The target was the small subunit of acetolactate synthase from Kytococcus, possibly a single domain of it, with the sequence: MKRHALSVTAENHPGVLTKVCGLFATRDANIQYLAAAPTLQKGVSHMTIVVRANDQFDVEDLITHVEQVPHVVAVEAIDDVDAVATELQTTADRAPRTVGSLTQRAF

The starting binder was a 115-residue nanobody (VHH) with the sequence: QVQLQESGGGLVQAGGSLRLSCAVSGIAFGSYVIYWYRQAPGKQRELVAIILRKGRTYYADSAKGRFTISRDNTKNTVYLQMDNLKPEDTAVYYCNAWHVIDNYWGQGTQVTVSS

In silico complex, binder last:
């Protein structure tokens, strides 16, 4: 099992994230981390996705298909997956805990 | 500390050209996707161009064929070459840098295109 990291820029539109995630699922790639935030008040979001997949997984084929999803603007593989995953895990670990209800840190 | 500094804006006549620069310090520049945005008074900030970590580029429809984004990782600088400028290109132009979850904005440079 090997990990891959993707950077995706997309227009904010219903169903974009669902379609992108579906492309991973059809290739037996399991999403480990997903972070998304708008880059504009009303327009564009940046997404960082880390997946685990078997040796048959072709990340370049996935990128080609993600680029074809309506409203996706740009897609790029990030070479240093372990650094990306560490950064995302560190951010999740620093999330504040809520007094009075238990919120587990998760990623 | 992280700084993005835009420069190269100014007043230009319609049909003219300008080259904007975004100098980036305090971060590992090669690890960032760089965006150019613009915002005219009373309007929403809109995407103009993107340059990915490995140099692939994307443009908004309003910029295609007239604007060219490029990056020089040895100088930690992104450029926006703007040709055949029109009055509707008048705006403050911002650079924005993204890595994973962190993003940083410059303070902007004014571009004014007179008719």
């Amino acid at each position: 099992m090997k990990r891959h990291a993707l950077s995706v820029t997309a227009e904010n539109h219903p169903g974009v994230l669902t379609k992108v995630c579906g492309l991973f699922a059809t290739r037996d790639a399991n999403i480990q981390y997903l972070a998304a935030a708008p880059t504009l008040q009303k327009g564009v979001s940046h997404m960082t996705i880390v997946v685990r997949a078997n040796d048959q997984f072709d990340v370049e084929d996935l990128i080609t298909h993600v680029e074809q999803v309506p409203h996706v603007v740009a897609v790029e593989a990030i070479d240093d997956v372990d650094a990306v995953a560490t950064e995302l895990q560190t951010t999740a670990d620093r999330a504040p805990r809520t007094v009075g209800s238990l919120t587990q840190r998760a990623f | 500390q992280v700084q993005l500094q835009e420069s190269g804006g100014g007043l230009v006549q319609a049909g003219g050209s300008l080259r904007l620069s975004c100098a980036v310090s305090g971060i590992a520049f090669g690890s960032y996707v760089i965006y150019w945005y613009r915002q005219a008074p009373g309007k929403q900030r809109e995407l103009v161009a993107i340059i990915l970590r490995k140099g692939r580029t994307y443009y908004a429809d309003s910029a295609k064929g007239r604007f060219t984004i490029s990056r020089d990782n040895t100088k930690n600088t992104v450029y926006l070459q703007m040709d055949n400028l029109k009055p509707e290109d008048t705006a403050v132009y911002y650079c924005n840098a993204w890595h994973v979850i962190d993003n940083y904005w410059g303070q902007g440079t004014q571009v004014t295109v007179s008719s």

The site on the target comprised strand residues (including S7, T9, H46, T48 and V73 to E76), helical residues (E67, V84, E87, L88 and T91) and loop residues such as I78 and D79. The binder's CDR1 met target T9 and H46, its CDR2 lay along the stretch from V73 to D79, and its CDR3 reached from H46 and T48 to the helical residues around E87. Numbering is sequential along each chain and follows no antibody scheme. All structures and binding outcomes described here were computed, not measured.

Each design was compared with the baseline, meaning the best design up to that point, which was initially the starting nanobody.

Y to R at position 35, in CDR1, versus the baseline gave a large predicted advantage to the baseline. The tyrosine had hydrogen-bonded to target T9 and H46 and rested against T9. With arginine, the binder could not be placed reliably on the target. A flexible, charged side chain was probably a poor substitute for a ring that combined packing with hydrogen bonding.

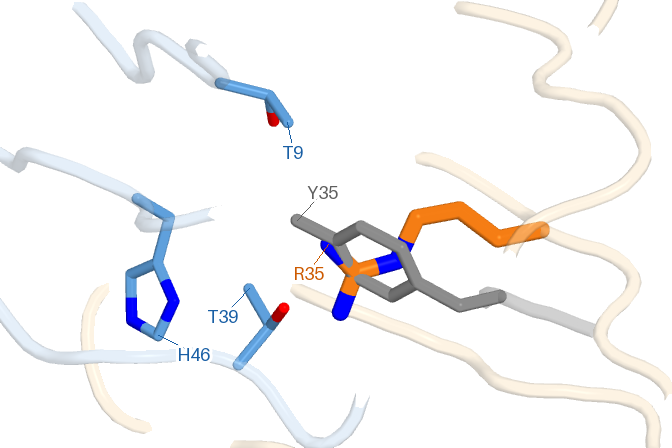
Y to R at binder position 35, with the old side chain in gray, the new one in orange and target T9, T39 and H46 in blue. Dashes in these pictures mark polar contacts in a single prediction; a bond that most other predictions lack is treated as absent in the text.

Predicted binding was examined for H to Y at position 99, in CDR3, and the result was a loss relative to the baseline. The histidine's hydrogen bond to target E87 gave way to packing of the tyrosine against V84, and binder L52 lost its contact with target A74. The new nonpolar contact apparently did not make up for these losses.

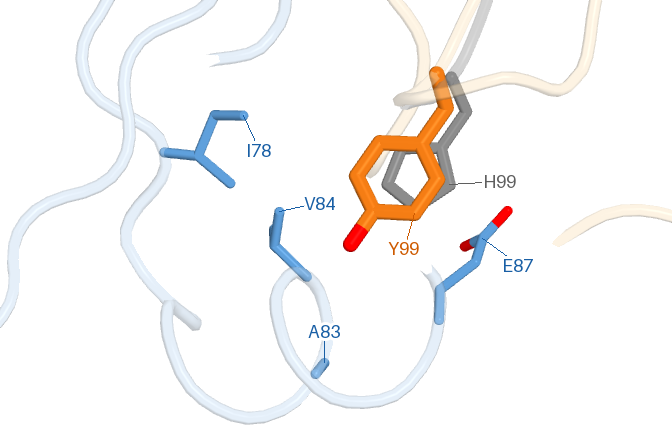
H to Y at binder position 99, with target I78, A83, V84 and E87.

With L to E installed at position 52, in CDR2, the nanobody was predicted to be a far inferior binder. The leucine had lain against target A74 and E76, whereas the glutamate design had no dependable binding mode. The change removed a hydrophobic surface and would have put a negative charge beside target E76, either of which could explain the result.

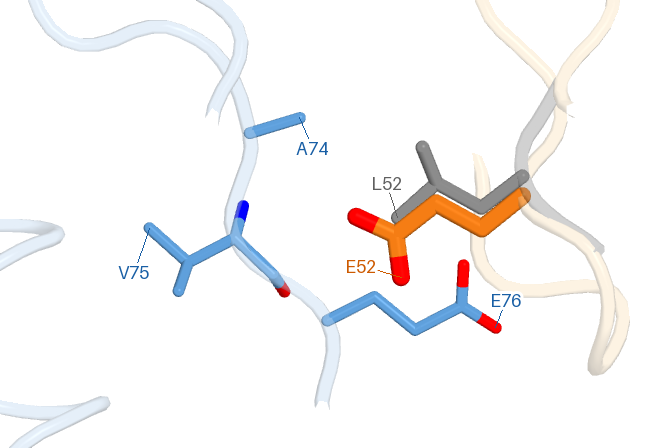
L to E at binder position 52, with target A74, V75 and E76.

For V to Q at position 100, in CDR3, the modelled comparison strongly favored the baseline. The valine had nestled among target T48, V84, E87 and L88, with its backbone hydrogen-bonded to T48. The glutamine design yielded only an uncertain complex, suggesting that a longer, polar side chain did not suit this partly hydrophobic recess.

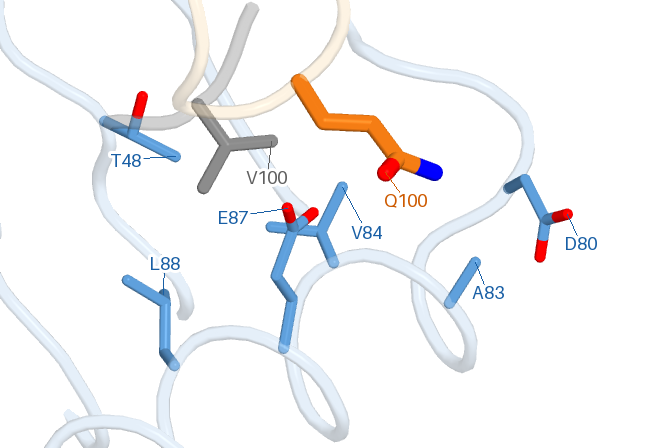
V to Q at binder position 100, with target residues including T48, V84, E87 and L88.

Changing R to Q at position 53, in CDR2, resulted in a large loss of predicted binding. The arginine had formed a salt bridge with target E76, hydrogen-bonded to S7 and packed against E76 and I78, while its backbone also bonded to E76. No reliable placement emerged with glutamine, which can form hydrogen bonds but probably lacked the necessary charge and reach.

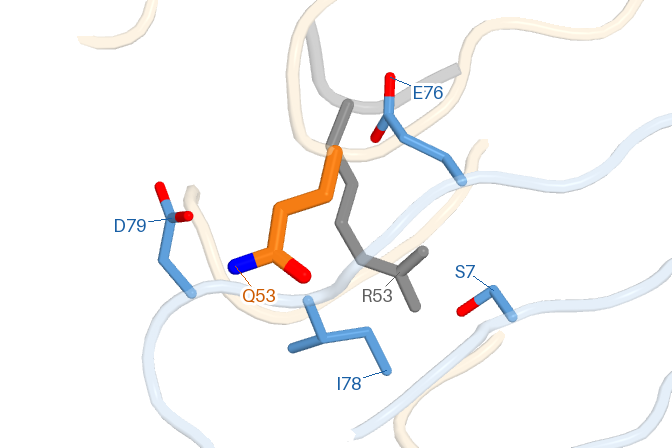
R to Q at binder position 53, with target S7, E76, I78 and D79.

With R to H at position 56, also in CDR2, the nanobody was predicted to be a roughly equivalent binder, and the baseline was retained. The arginine's salt bridge with target E67 disappeared, and the histidine made no persistent contact in its place. That ion pair therefore seemed to contribute little, as is common for salt bridges exposed to water.

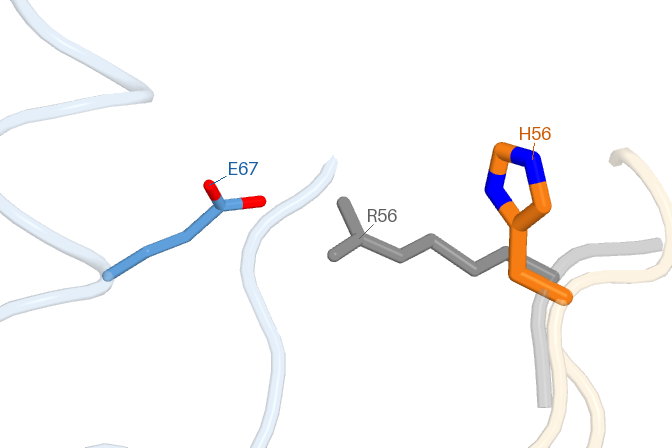
R to H at binder position 56, with target E67.

Y to M at position 58, in CDR2, left the baseline with a wide predicted advantage. The tyrosine had covered target V73 and A74, and with methionine the binder's position became uncertain. Since methionine is also hydrophobic, these small nonpolar strand residues may have needed the broad, rigid face of a ring.

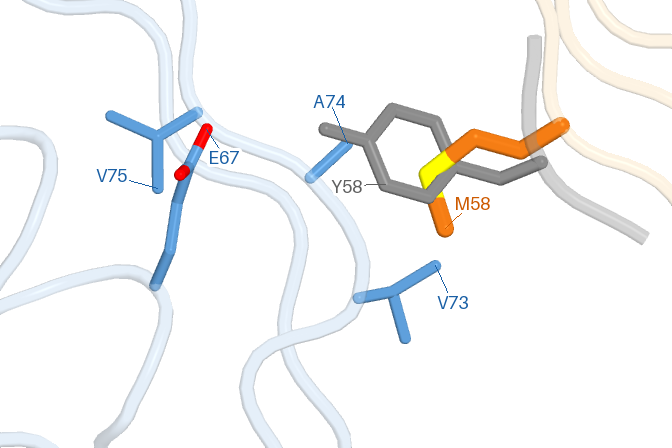
Y to M at binder position 58, with target E67, V73, A74 and V75.

When V to M at position 100 was examined, computed binding fell far below the baseline. No trustworthy complex remained in which to trace the valine's former contacts with target T48, V84, E87 and L88. Methionine is nonpolar, so polarity alone could not account for both this result and the glutamine one. Both side chains are longer than valine and lack its branch near the backbone, which pointed to size and shape.

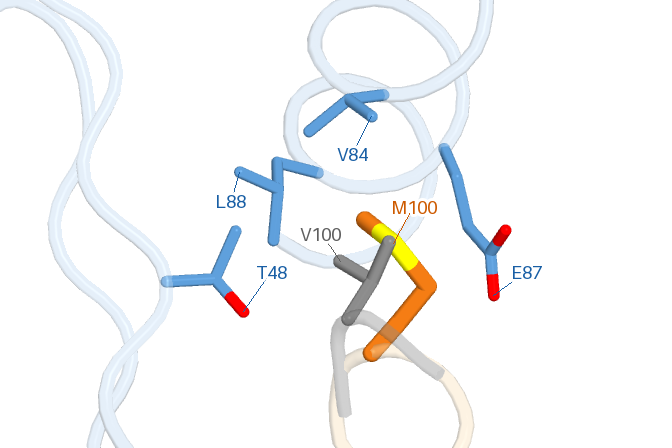
V to M at binder position 100, with target T48, V84, E87 and L88.

Carrying K to Y at position 54, in CDR2, the nanobody was modelled as a much poorer binder. The lysine had paired with target D79 and made a backbone hydrogen bond to E76, but the tyrosine design found no well-defined position. A bulky, neutral ring presumably suited this acidic spot poorly. Unlike the charge at binder position 56, this one appeared to matter.

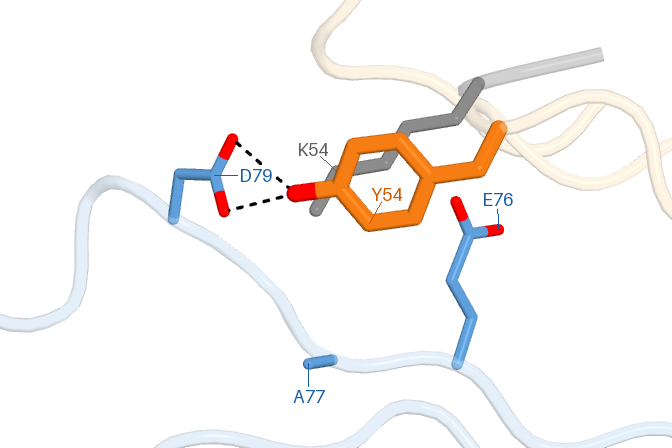
K to Y at binder position 54, with target E76, A77 and D79.

V to P at position 100, set against the baseline, was at a large predicted disadvantage. The binding geometry could not be established. Proline has no backbone amide hydrogen and restricts loop conformation, so it may have disturbed both the backbone hydrogen bond to target T48 and the fit against V84, E87 and L88. A small, nonpolar residue was apparently not sufficient in itself.

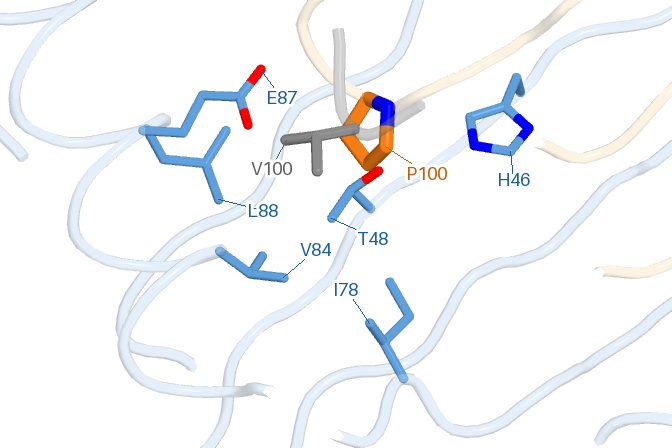
V to P at binder position 100, laid onto the earlier design's pose, with target H46, T48, I78, V84, E87 and L88.

For I to Y at position 50, in CDR2, the result was a steep drop in predicted binding. The isoleucine had sat against target T9, and the tyrosine design could not be positioned with confidence. The space over this strand may have been too tight for an aromatic ring.

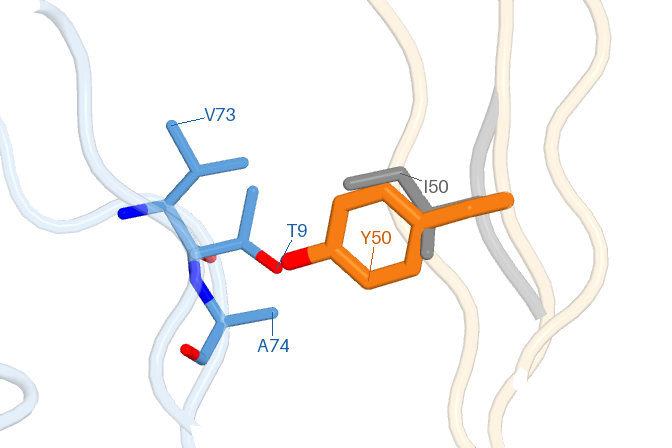
I to Y at binder position 50, laid onto the earlier design's pose, with target T9, V73 and A74.

With D to H installed at position 102, in CDR3, the nanobody was predicted to be a superior binder and became the new baseline. The aspartate had held a negative charge close to target E87, whereas the histidine hydrogen-bonded to that glutamate and packed against it. Binder framework residue R45 also gained a contact with target Q41. The improvement plausibly came from replacing a repulsion with a favorable contact, although the two effects were not separated.

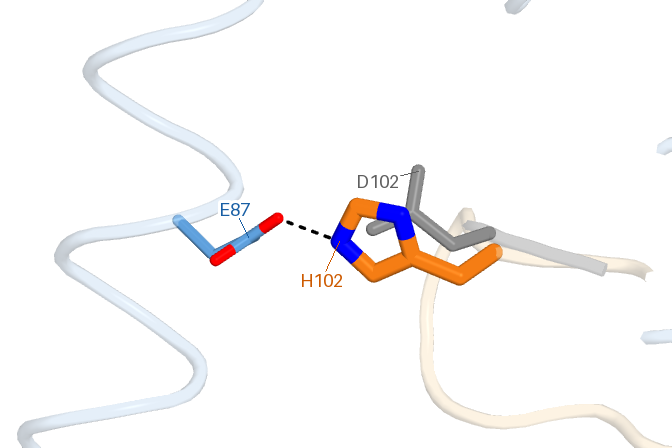
D to H at binder position 102, with target E87.

R to E at position 53 versus the baseline, which now carried H102, gave a large predicted advantage to the baseline. The arginine had still engaged target S7, E76 and I78, and the glutamate design had no credible binding mode. Reversing the charge would have set one carboxylate against another at target E76. Because neutral glutamine had also fared badly, losing the arginine was probably damaging even without that repulsion.

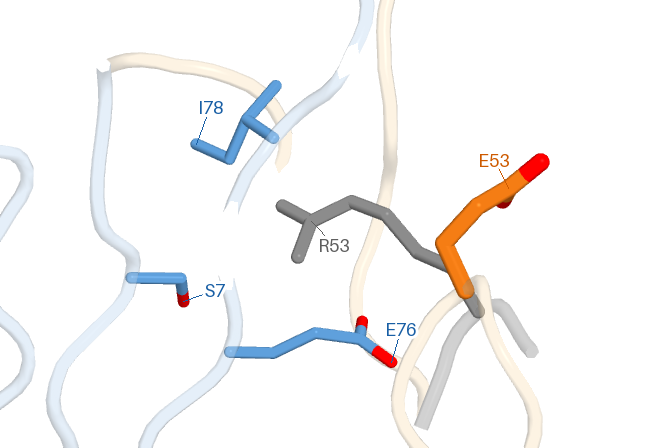
R to E at binder position 53, with target S7, E76 and I78.

Predicted binding was examined for I to M at position 34, in CDR1, and the result was a gain, so M34 joined H102 in the baseline. Neither isoleucine nor methionine touched the target consistently, and the contacts did not explain the improvement. This position usually faces the nanobody core, so an indirect effect on neighboring binder Y35 or on loop shape was possible but unconfirmed.

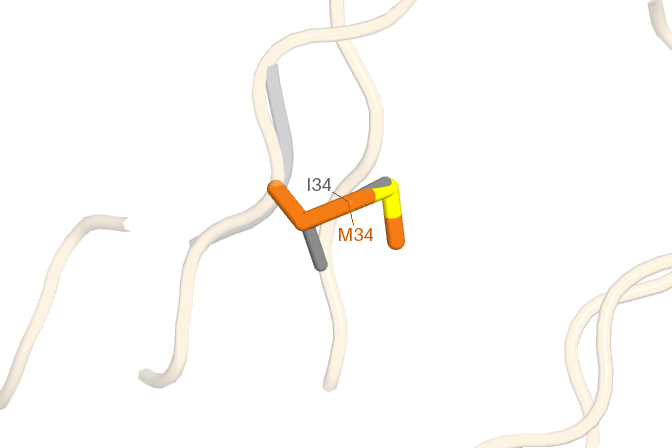
I to M at binder position 34, with no target residue close enough to be drawn.

With Y to H at position 35, the nanobody was predicted to be an inferior binder. In the baseline, the tyrosine hydrogen-bonded to and packed against both target T9 and H46. The histidine only grazed them, and a contact gained between binder V100 and target T48 did not compensate. The smaller ring probably fell short of its partners. Together with the arginine result, this suggested a need for both a ring and a polar group at tyrosine's reach.

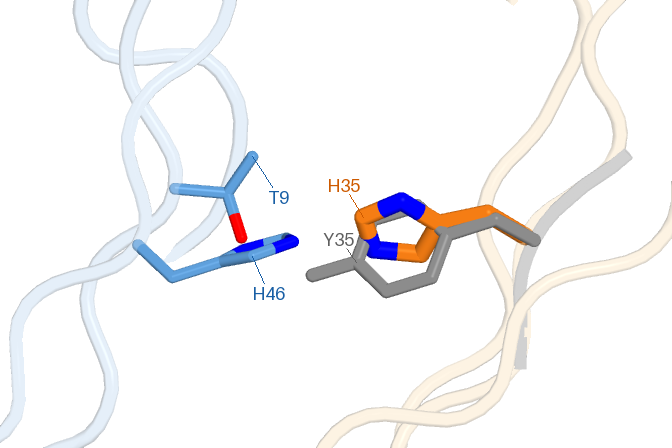
Y to H at binder position 35, with target T9 and H46.

For R to L at position 53, the computed advantage lay heavily with the baseline, and the arrangement of the complex became uncertain. Leucine might in principle have packed against target I78, but its side chain could supply neither the salt bridge to E76 nor the hydrogen bond to S7. Polar, acidic and hydrophobic replacements had all fared far worse, consistent with a need for arginine's long, positively charged side chain.

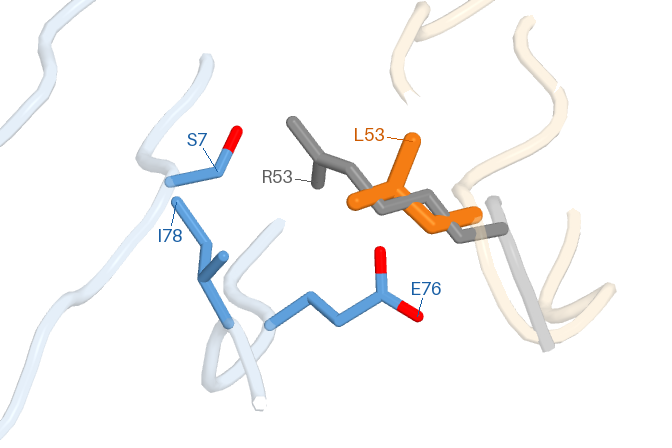
R to L at binder position 53, with target S7, E76 and I78.

Changing W to F at position 98, in CDR3, resulted in a large predicted loss relative to the baseline. The tryptophan had spanned target S7, V8, H46 and M47, whereas the phenylalanine reached only H46. Binder R53 also lost its hydrogen bond to target S7, and binder I101 its packing against target E87. The larger indole ring appeared both to bridge the strands and to support contacts elsewhere.

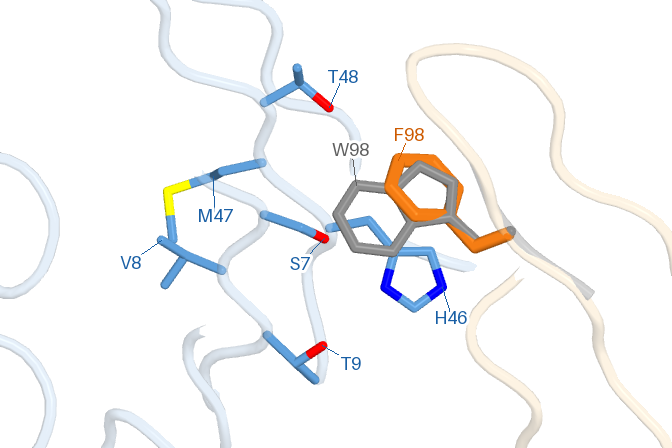
W to F at binder position 98, with target S7, V8, T9, H46, M47 and T48.

The best design overall combined D to H at position 102 with I to M at position 34 and was predicted to bind far better than the starting nanobody. Its interface was modelled with confidence, and its sequence was: QVQLQESGGGLVQAGGSLRLSCAVSGIAFGSYVMYWYRQAPGKQRELVAIILRKGRTYYADSAKGRFTISRDNTKNTVYLQMDNLKPEDTAVYYCNAWHVIHNYWGQGTQVTVSS

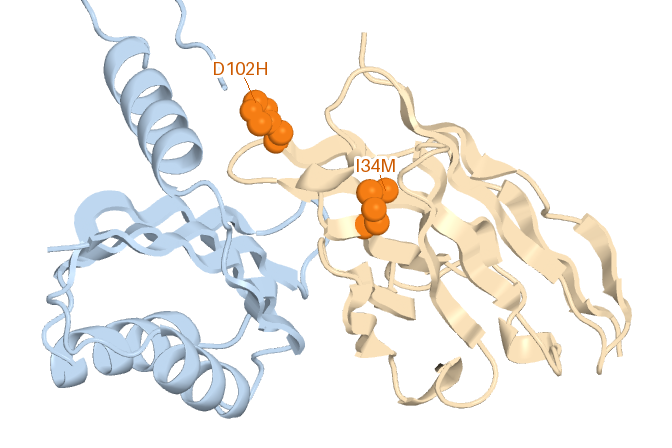
The whole final complex, with the target in pale blue, the binder in pale orange and the side chains that differ from the start as orange spheres.

Taken together, the predictions favored a binder that covered the target's strands with closely fitting aromatic and aliphatic side chains. These were tyrosine at position 35 to bond with target T9 and H46, tryptophan at 98 to span S7, V8, H46 and M47, and tyrosine at 58 over V73 and A74. Isoleucine suited position 50, against target T9 and V73, and leucine suited 52, against A74 and E76. At position 100, compact, branched valine was preferred, fitting against target V84, E87 and L88 while its backbone bonded to T48.

Opposite the target's acidic residues, the predictions favored positive or hydrogen-bonding partners: arginine at 53 for E76, lysine at 54 for D79 and histidine at 102 for E87. The salt bridge from binder position 56 to target E67 appeared dispensable, and methionine was preferred at 34 despite having no steady contact. The predictions disfavored acidic side chains near target E76 or E87, uncharged replacements at 53 and 54, longer side chains or proline at 100, tyrosine at 50 or 99, and shrinking or removing the rings at 35, 58 and 98.